# Minibinder design against a bacterial Uma2 family endonuclease

The target is a bacterial Uma2 family endonuclease, with the sequence: MDAALRWTIADLEVMPKVEGRRYEIIDGELYMSTQPHYHHQLTCNNVSFQLMSWDIKARIGQTVNAPGIIFADDDNVAPDVSWCSFKRLKDILRDDGKLHGAPELVIEVLSPGSTNELRDGKAKLKLYSRRGVEEYWILDWWSGRAEIYRRRFRQLRLVETLFKQDALTSPLLPGFTCRVADLFDYPSIELPETETPASKNTNGNNSKRKNQNGSTHK

The starting minibinder has the sequence: MEELEQFLENLLEKVQEDLKKVSEENLEKYVEEVIKILKDFFKENPNLSIYSPDEIQELEFIVIKIAAALFLKLGKKYKKYEKDFLEILKMVER

The predicted pose of the binder on its target:
Amino acid sequence: MDAALRWTIADLEVMPKVEGRRYEIIDGELYMSTQPHYHHQLTCNNVSFQLMSWDIKARIGQTVNAPGIIFADDDNVAPDVSWCSFKRLKDILRDDGKLHGAPELVIEVLSPGSTNELRDGKAKLKLYSRRGVEEYWILDWWSGRAEIYRRRFRQLRLVETLFKQDALTSPLLPGFTCRVADLFDYPSIELPETETPASKNTNGNNSKRKNQNGSTHK
Amino acid sequence: MEELEQFLENLLEKVQEDLKKVSEENLEKYVEEVIKILKDFFKENPNLSIYSPDEIQELEFIVIKIAAALFLKLGKKYKKYEKDFLEILKMVER
Repeated sequence: MDAALRWTIADLEVMPKVEGRRYEIIDGELYMSTQPHYHHQLTCNNVSFQLMSWDIKARIGQTVNAPGIIFADDDNVAPDVSWCSFKRLKDILRDDGKLHGAPELVIEVLSPGSTNELRDGKAKLKLYSRRGVEEYWILDWWSGRAEIYRRRFRQLRLVETLFKQDALTSPLLPGFTCRVADLFDYPSIELPETETPASKNTNGNNSKRKNQNGSTHK
Repeated sequence: MEELEQFLENLLEKVQEDLKKVSEENLEKYVEEVIKILKDFFKENPNLSIYSPDEIQELEFIVIKIAAALFLKLGKKYKKYEKDFLEILKMVER
């Protein structure tokens, strides 16, 4: 099989304009995502709150949600959360409002599914490793697990796997700490089952159907 | 579902190979043939609502890759066919 098409930022202009579709390019390969699960979004908010609470005290950098990062024409991503020191920000933020280089910390909130796991656990890990990211956190809202990668010998390596009972700290963020449980703190309310067209039968049939969860991608 | 996904993956691979060989004068006819194949495929598989949104998104992504490969080859002519592919994607989402 011959090599697949190599995608660049310019090629995104010809993409079919489907509402709610977002595209990333990693080493010339195209990735698509749709609206993420509510808990994915809550996890983004929770980690951003913990980091921003530290930011306003430390005053050495900024946390930003969903920043556009252009490493190159064929490496164009928007991670869920980033933290960048003001020192590095001066070097990489450009007048188009995007980062043209690696922030120190990148955070991805993993959605369930093998495609999402390969993207975040393999493709993005390689990307952030070769582009100079210092720490990469993968937050798995489904399992309540945090995988912490730190740069060792010029590449990102897994240094900790944390669970809800653990505290999260970082040498990038002196004095920062949060409970991993606080990252995965979601509403304790009873959620109704998602209805499908096939399950809406009003003519005497049992209308109970399987619960649909995790229908979104990051 | 795996059968549907495999058909579209095979079509994508065939399109990628064919685009290396198709002449400029035959390109639009080729694009029209791919559009017909896709429309016929989704007409013959109308019960997509039984699949999860994640499964449907996988099919959509393959269709989007096929469209993008054709559009890159078409250059400015891609706009002539954009509506056809949006129609196909609506057939997937229904």

All structures and binding effects described here are computed rather than measured.

(1) The first candidate changes binder Phe61 to Val in helix 3 and Glu82 to Pro in helix 4. It is inferior by the score to the starting sequence, which remains the working design. Neither can be placed reliably on the target, so contacts offer no explanation. Proline disrupts helical hydrogen bonding and valine is a poor helix former, so the binder's own fold may suffer.

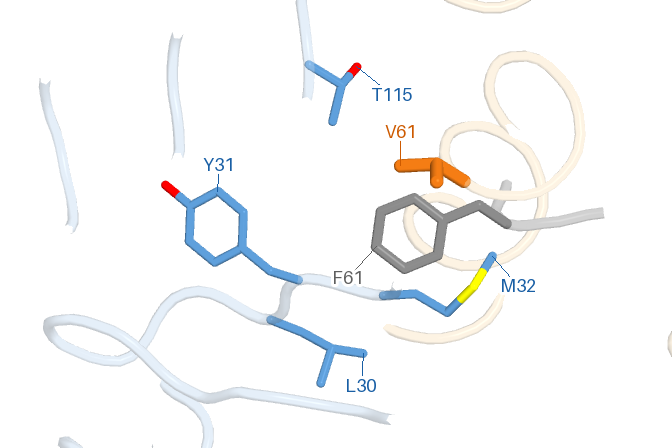
Binder Phe61 to Val, with the old side chain in gray, the new one in orange, and target Leu30, Tyr31, Met32 and Thr115 in blue. Only one of the repeated predictions is pictured each time, with dashes for its possible hydrogen bonds; only those that persist from model to model count as bonds in the text.

(2) A single replacement, Ile64 to Asn, is made in binder helix 3. The candidate is predicted to bind more weakly and is dropped. Its position on the target is uncertain, as is that of the working design. One possible cost is that the short, polar asparagine fits a helix less well than isoleucine does.

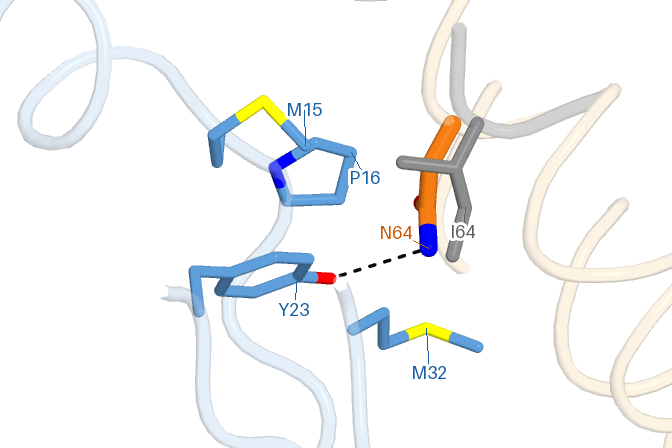
Binder Ile64 to Asn, shown with target Met15, Pro16, Tyr23 and Met32.

(3) This candidate combines Glu17 to Met in binder helix 1 with Glu60 to Asn in helix 3. By the score it is inferior, and both glutamates stay. The replacements remove two negative charges, but without a dependable model of the complex, the loss cannot be traced to either one.

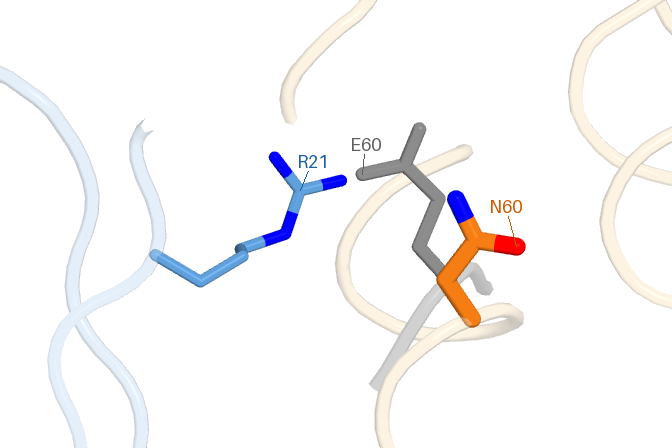
Binder Glu60 to Asn, shown with target Arg21.

(4) Binder Pro53 to Gly in helix 3 is paired with Glu82 to Leu in helix 4. Predicted binding is weaker, so the working design is unchanged. Glycine loosens the backbone and leucine puts a hydrophobic group where a charge was. Either might be unfavorable, but there is still no settled interface against which to check this.

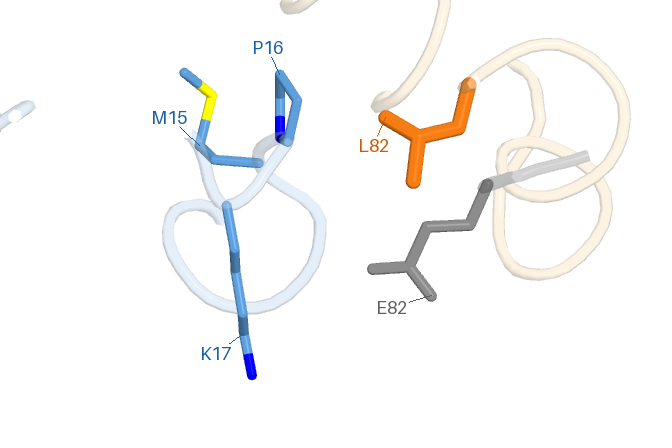
Binder Glu82 to Leu, shown with target Met15, Pro16 and Lys17.

(5) The replacements are Gln16 to Tyr in binder helix 1 and Glu93 to Lys in helix 4. The candidate is about level with the working design by the score and is not adopted. Neither design docks convincingly, so tolerance of an aromatic ring and a charge reversal says little about what these positions would need in a formed interface.

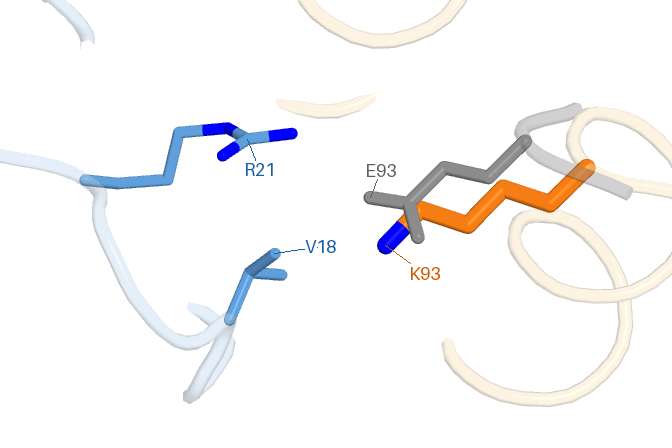
Binder Glu93 to Lys, shown with target Val18 and Arg21.

(6) Binder helix 3 receives Pro53 to Thr and Ile64 to Gln. This candidate is predicted to bind far more tightly and becomes the working design. For the first time, the binder has a well-defined place on the target. Its Gln64 lies against target Met15 and Tyr23, and forms hydrogen bonds with Tyr23 and the backbone of target Pro16. Binder Thr53 makes no consistent contact.

Glutamine plausibly suits this site because its methylene groups can rest on nonpolar surface while its amide reaches partners on both a loop and a strand. Isoleucine has no such polar group, and the asparagine of candidate 2 may be one carbon too short. The two replacements are not tested apart, however, and removing the proline could also help by altering the helix.

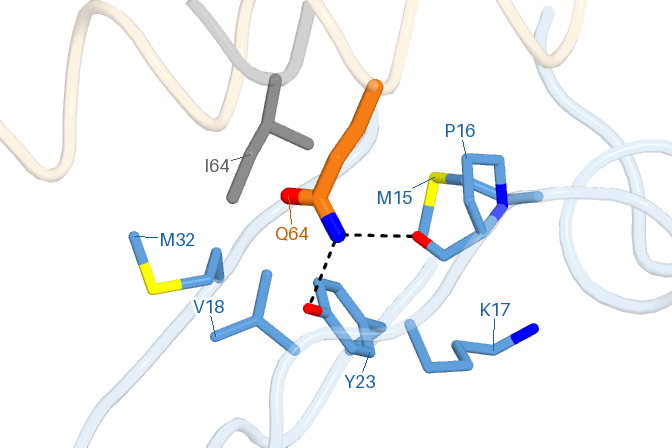
Binder Ile64 to Gln, shown with target Met15, Pro16, Lys17, Val18, Tyr23 and Met32.

(7) The only replacement is Tyr78 to Arg in binder helix 4. It is superior by the score and is carried forward. Both side chains sit against target Val14, so the contacts do not explain the gain. Arginine's long aliphatic stem may preserve the nonpolar contact while its positive charge complements the acidic residues along this stretch of the target, although no salt bridge is seen.

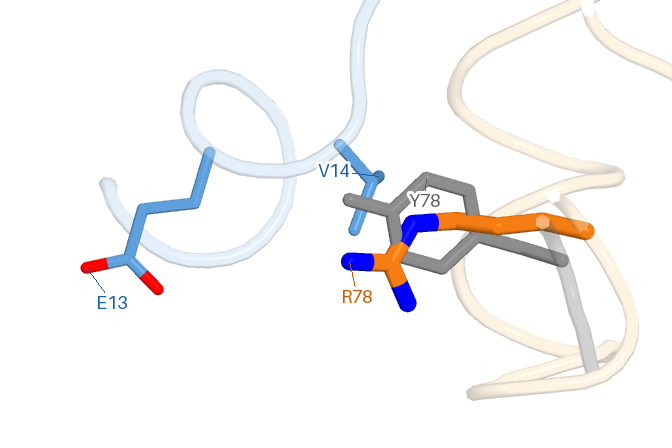
Binder Tyr78 to Arg, shown with target Glu13 and Val14.

(8) Three replacements fall in binder helix 3: Phe61 to Val, Gln64 to Val and Lys65 to Leu. The candidate is predicted to bind far more weakly and is discarded. In the working design, Phe61 covers target Tyr23, Leu30, Tyr31 and Met32, all on strands. Binder Gln64 supplies its hydrogen bonds, and binder Lys65 lies along target Trp7 and Leu30.

With the replacements, the binder no longer has a reliable placement. Valine is probably too small to stand in for the phenyl ring, and its side chain cannot form glutamine's hydrogen bonds. The individual costs are unknown, but making this face uniformly hydrophobic does not preserve the modelled fit.

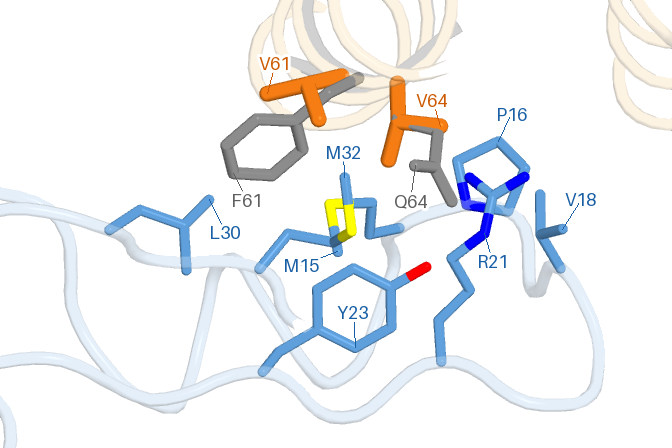
Binder Gln64 to Val and Phe61 to Val, overlaid on the earlier design's pose, with target Met15, Pro16, Val18, Arg21, Tyr23, Leu30 and Met32.

(9) This candidate carries Leu12 to Ile in binder helix 1, Glu60 to Asp in helix 3 and Arg78 to Lys in helix 4. It is far inferior by the score, and none of the three is kept. Beforehand, binder Glu60 forms a salt bridge with target Arg21, binder Arg78 contacts target Val14, and binder Leu12 has no regular partner on the target. Afterwards, the complex is too uncertain to assign contacts.

Each replacement keeps its chemical class but alters length or shape. The shorter aspartate may fail to reach target Arg21, isoleucine may disturb the binder's internal packing, and lysine lacks arginine's broad charged tip. Which matters most is unresolved.

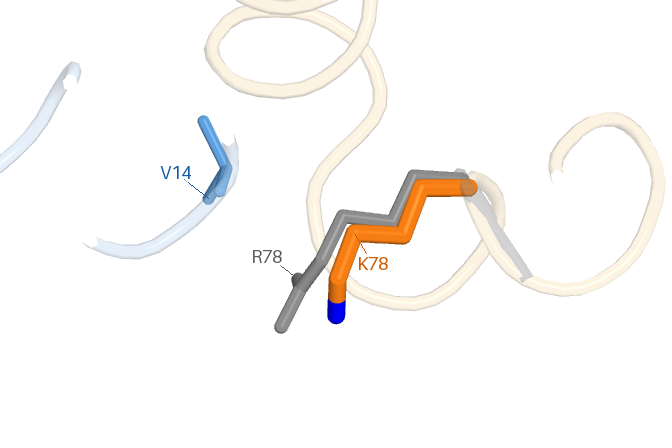
Binder Arg78 to Lys, overlaid on the earlier design's pose, with target Val14.

(10) The binder takes Glu13 to Arg in helix 1, Ile37 to Thr in helix 2 and Ala69 to Ser in helix 3. Tighter binding is predicted, and all three enter the working design. Binder positions 13 and 37 have no persistent target contact before or after, while Ser69 gains only a glancing one with target Trp7. This hardly accounts for the improvement. The charge reversal might act over a longer range, but no single replacement can be credited.

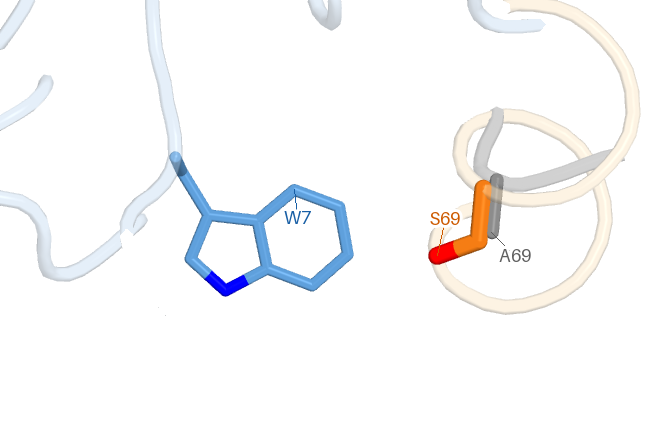
Binder Ala69 to Ser, shown with target Trp7.

(11) Lys29 to Glu in binder helix 2 accompanies Ala68 to Ser and Leu72 to Lys in helix 3. By the score this candidate is far inferior, so the working design stands. Binder Ser68 keeps alanine's contact with target Met15, adds one with Trp7 and forms a hydrogen bond to the backbone of target Asp11. Binder Lys72 exchanges leucine's contact with target Ala10 for packing and a salt bridge with Asp11. Binder position 29 has no stable target contact in either form.

New polar contacts thus do not guarantee a gain. Stripping water from a lysine and losing leucine's nonpolar fit against the target helix may cost more than the salt bridge returns, though the other replacements could contribute.

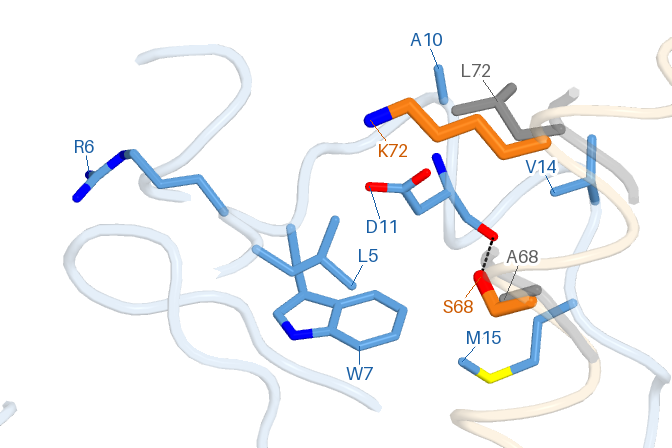
Binder Ala68 to Ser and Leu72 to Lys, shown with target Leu5, Arg6, Trp7, Ala10, Asp11, Val14 and Met15.

(12) The candidate has Gln64 to Arg in binder helix 3, with Arg78 to Val and Leu89 to Asp in helix 4. It is predicted to bind far more weakly and is set aside. In the working design, Gln64 nestles among target Met15, Val18 and Tyr23, with hydrogen bonds to Pro16 and Tyr23. Binder Arg78 meets target Val14, and binder Leu89 grazes target Pro16 and Val18.

The candidate has no dependable docked arrangement. Arginine may be too long for the glutamine site, and aspartate would put a charge beside nonpolar target residues. Both attempts to replace Gln64 so far lose the defined complex, which suggests that it matters, although each includes other replacements.

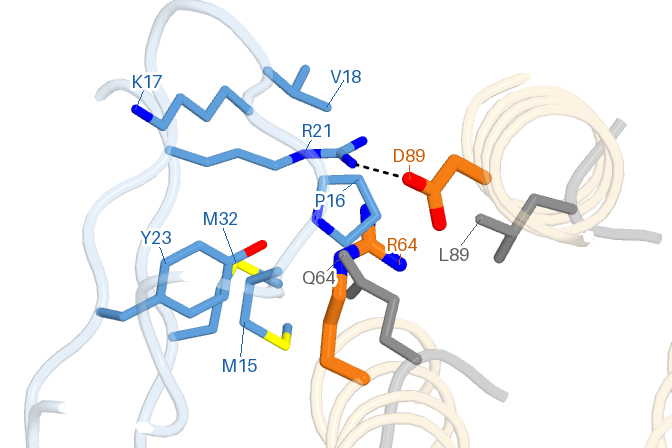
Binder Gln64 to Arg and Leu89 to Asp, shown with target Met15, Pro16, Lys17, Val18, Arg21, Tyr23 and Met32.

(13) Three binder glutamates are replaced: Glu5 to Lys and Glu9 to Ile in helix 1, and Glu82 to Gln in helix 4. The result is superior by the score and becomes the working design. None of the glutamates had a lasting target contact, nor do Lys5 and Gln82, but Ile9 now rests against target Leu5.

The binder also shifts. Its Leu12 gains contact with target Ala4 and Leu5, and its Arg13 forms a salt bridge with target Asp2. In exchange, binder Gln16, Gln57 and Phe61 lose contact with target Leu5, Arg21 and Tyr23, respectively. A reasonable inference is that a less acidic helix 1 with an added hydrophobic side chain better matches the target's N-terminal loop, although the share of each replacement is unknown.

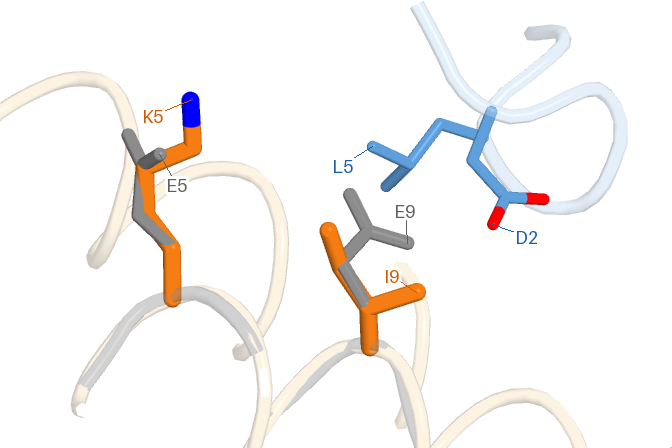
Binder Glu9 to Ile and Glu5 to Lys, with the old binder overlaid on the new pose, and target Asp2 and Leu5.

(14) Arg13 to Glu in binder helix 1 comes with Glu93 to Gln in helix 4. Predicted binding is far weaker, and neither replacement is retained. The salt bridge from binder Arg13 to target Asp2 disappears, and Glu13 finds no steady partner. The bridge from binder Glu93 to target Arg21 also goes, leaving Gln93 just brushing target Val18.

Losing these charge pairs is the likely cause, perhaps with added repulsion from target Asp2. Binder Glu13 was tolerated in earlier working designs, and Lys93 in candidate 5, so these charges may matter most once the binder is positioned to pair them.

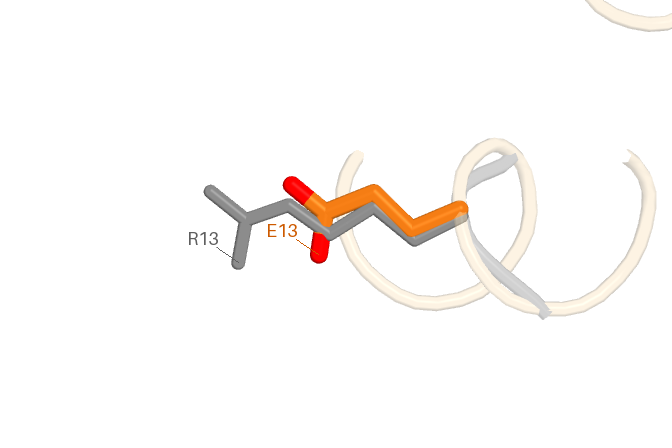
Binder Arg13 to Glu, with the old binder overlaid on the new pose and no target residue near enough to draw.

(15) Ala68 to Ser in binder helix 3 is tried alone. The candidate is roughly equal by the score, and the working design keeps alanine. Serine retains the contacts with target Asp11 and Met15 and adds a hydrogen bond to Asp11. Elsewhere, binder Gln64 loses its hydrogen bond to target Tyr23, and binder Leu89 loses contact with target Pro16, so gains and losses may cancel. This also suggests that the large drop in candidate 11 owes more to Leu72 to Lys, or possibly Lys29 to Glu, although the working design has changed since then.

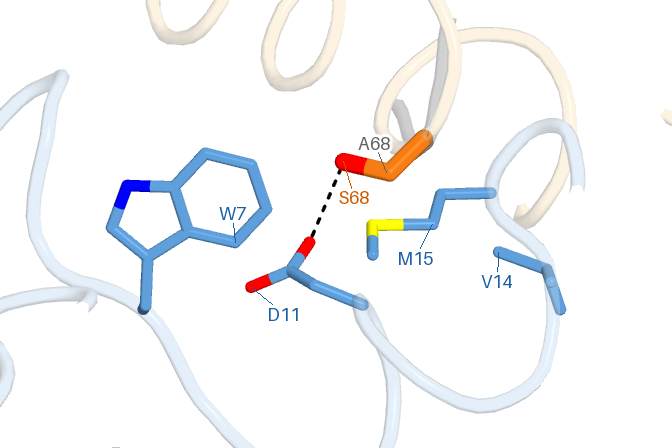
Binder Ala68 to Ser, shown with target Trp7, Asp11, Val14 and Met15.

The best design overall is candidate 13, which has a confidently modelled interface and is predicted to bind far more tightly than the start. It carries Glu5 to Lys, Glu9 to Ile, Glu13 to Arg, Ile37 to Thr, Pro53 to Thr, Ile64 to Gln, Ala69 to Ser, Tyr78 to Arg and Glu82 to Gln.

Its sequence is: MEELKQFLINLLRKVQEDLKKVSEENLEKYVEEVIKTLKDFFKENPNLSIYSTDEIQELEFIVQKIAASLFLKLGKKRKKYQKDFLEILKMVER

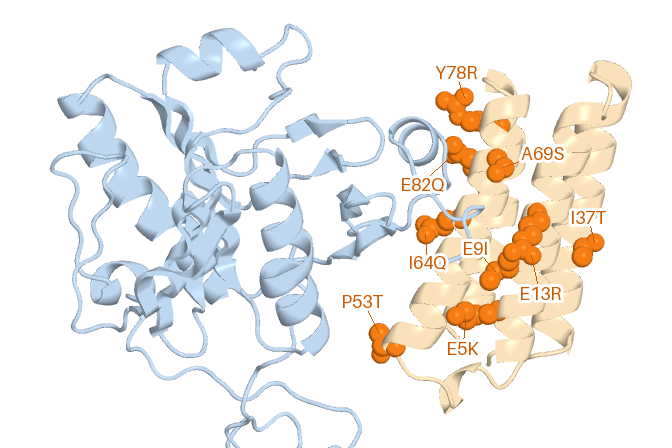
The whole final complex, with the target in pale blue, the binder in pale orange, and side chains that differ from the start as orange spheres.

Against this target, the predictions favor an interface built around binder helix 3. At its center is Gln64, whose amide reaches target Tyr23 and the Pro16 backbone while its stem meets target Trp7 and Met15. Nonpolar side chains surround it: the large ring of Phe61 on target Leu30 and Met32, the small Ala68 on target Asp11 and Met15, and Leu72 on target Ala10 and Val14. Binder Ala67, Phe71, Phe85 and Leu89 gather around target Pro16, and arginine is preferred to tyrosine at binder position 78. On helix 1, hydrophobic Ile9 and Leu12 cover target Leu5, while binder Gln16 forms a hydrogen bond to the backbone of target Ala4.

The predictions also favor matched charges: positive at binder positions 13 and 65 for target Asp2 and Asp11, respectively, and glutamates at binder positions 60 and 93 for target Arg21. They disfavor asparagine, valine or arginine at binder position 64, smaller side chains at 60 and 61, charges at 72 and 89, and loss of the salt bridges. Most of these cautions come from replacements made together, so they are firmer for the combinations than for any one position.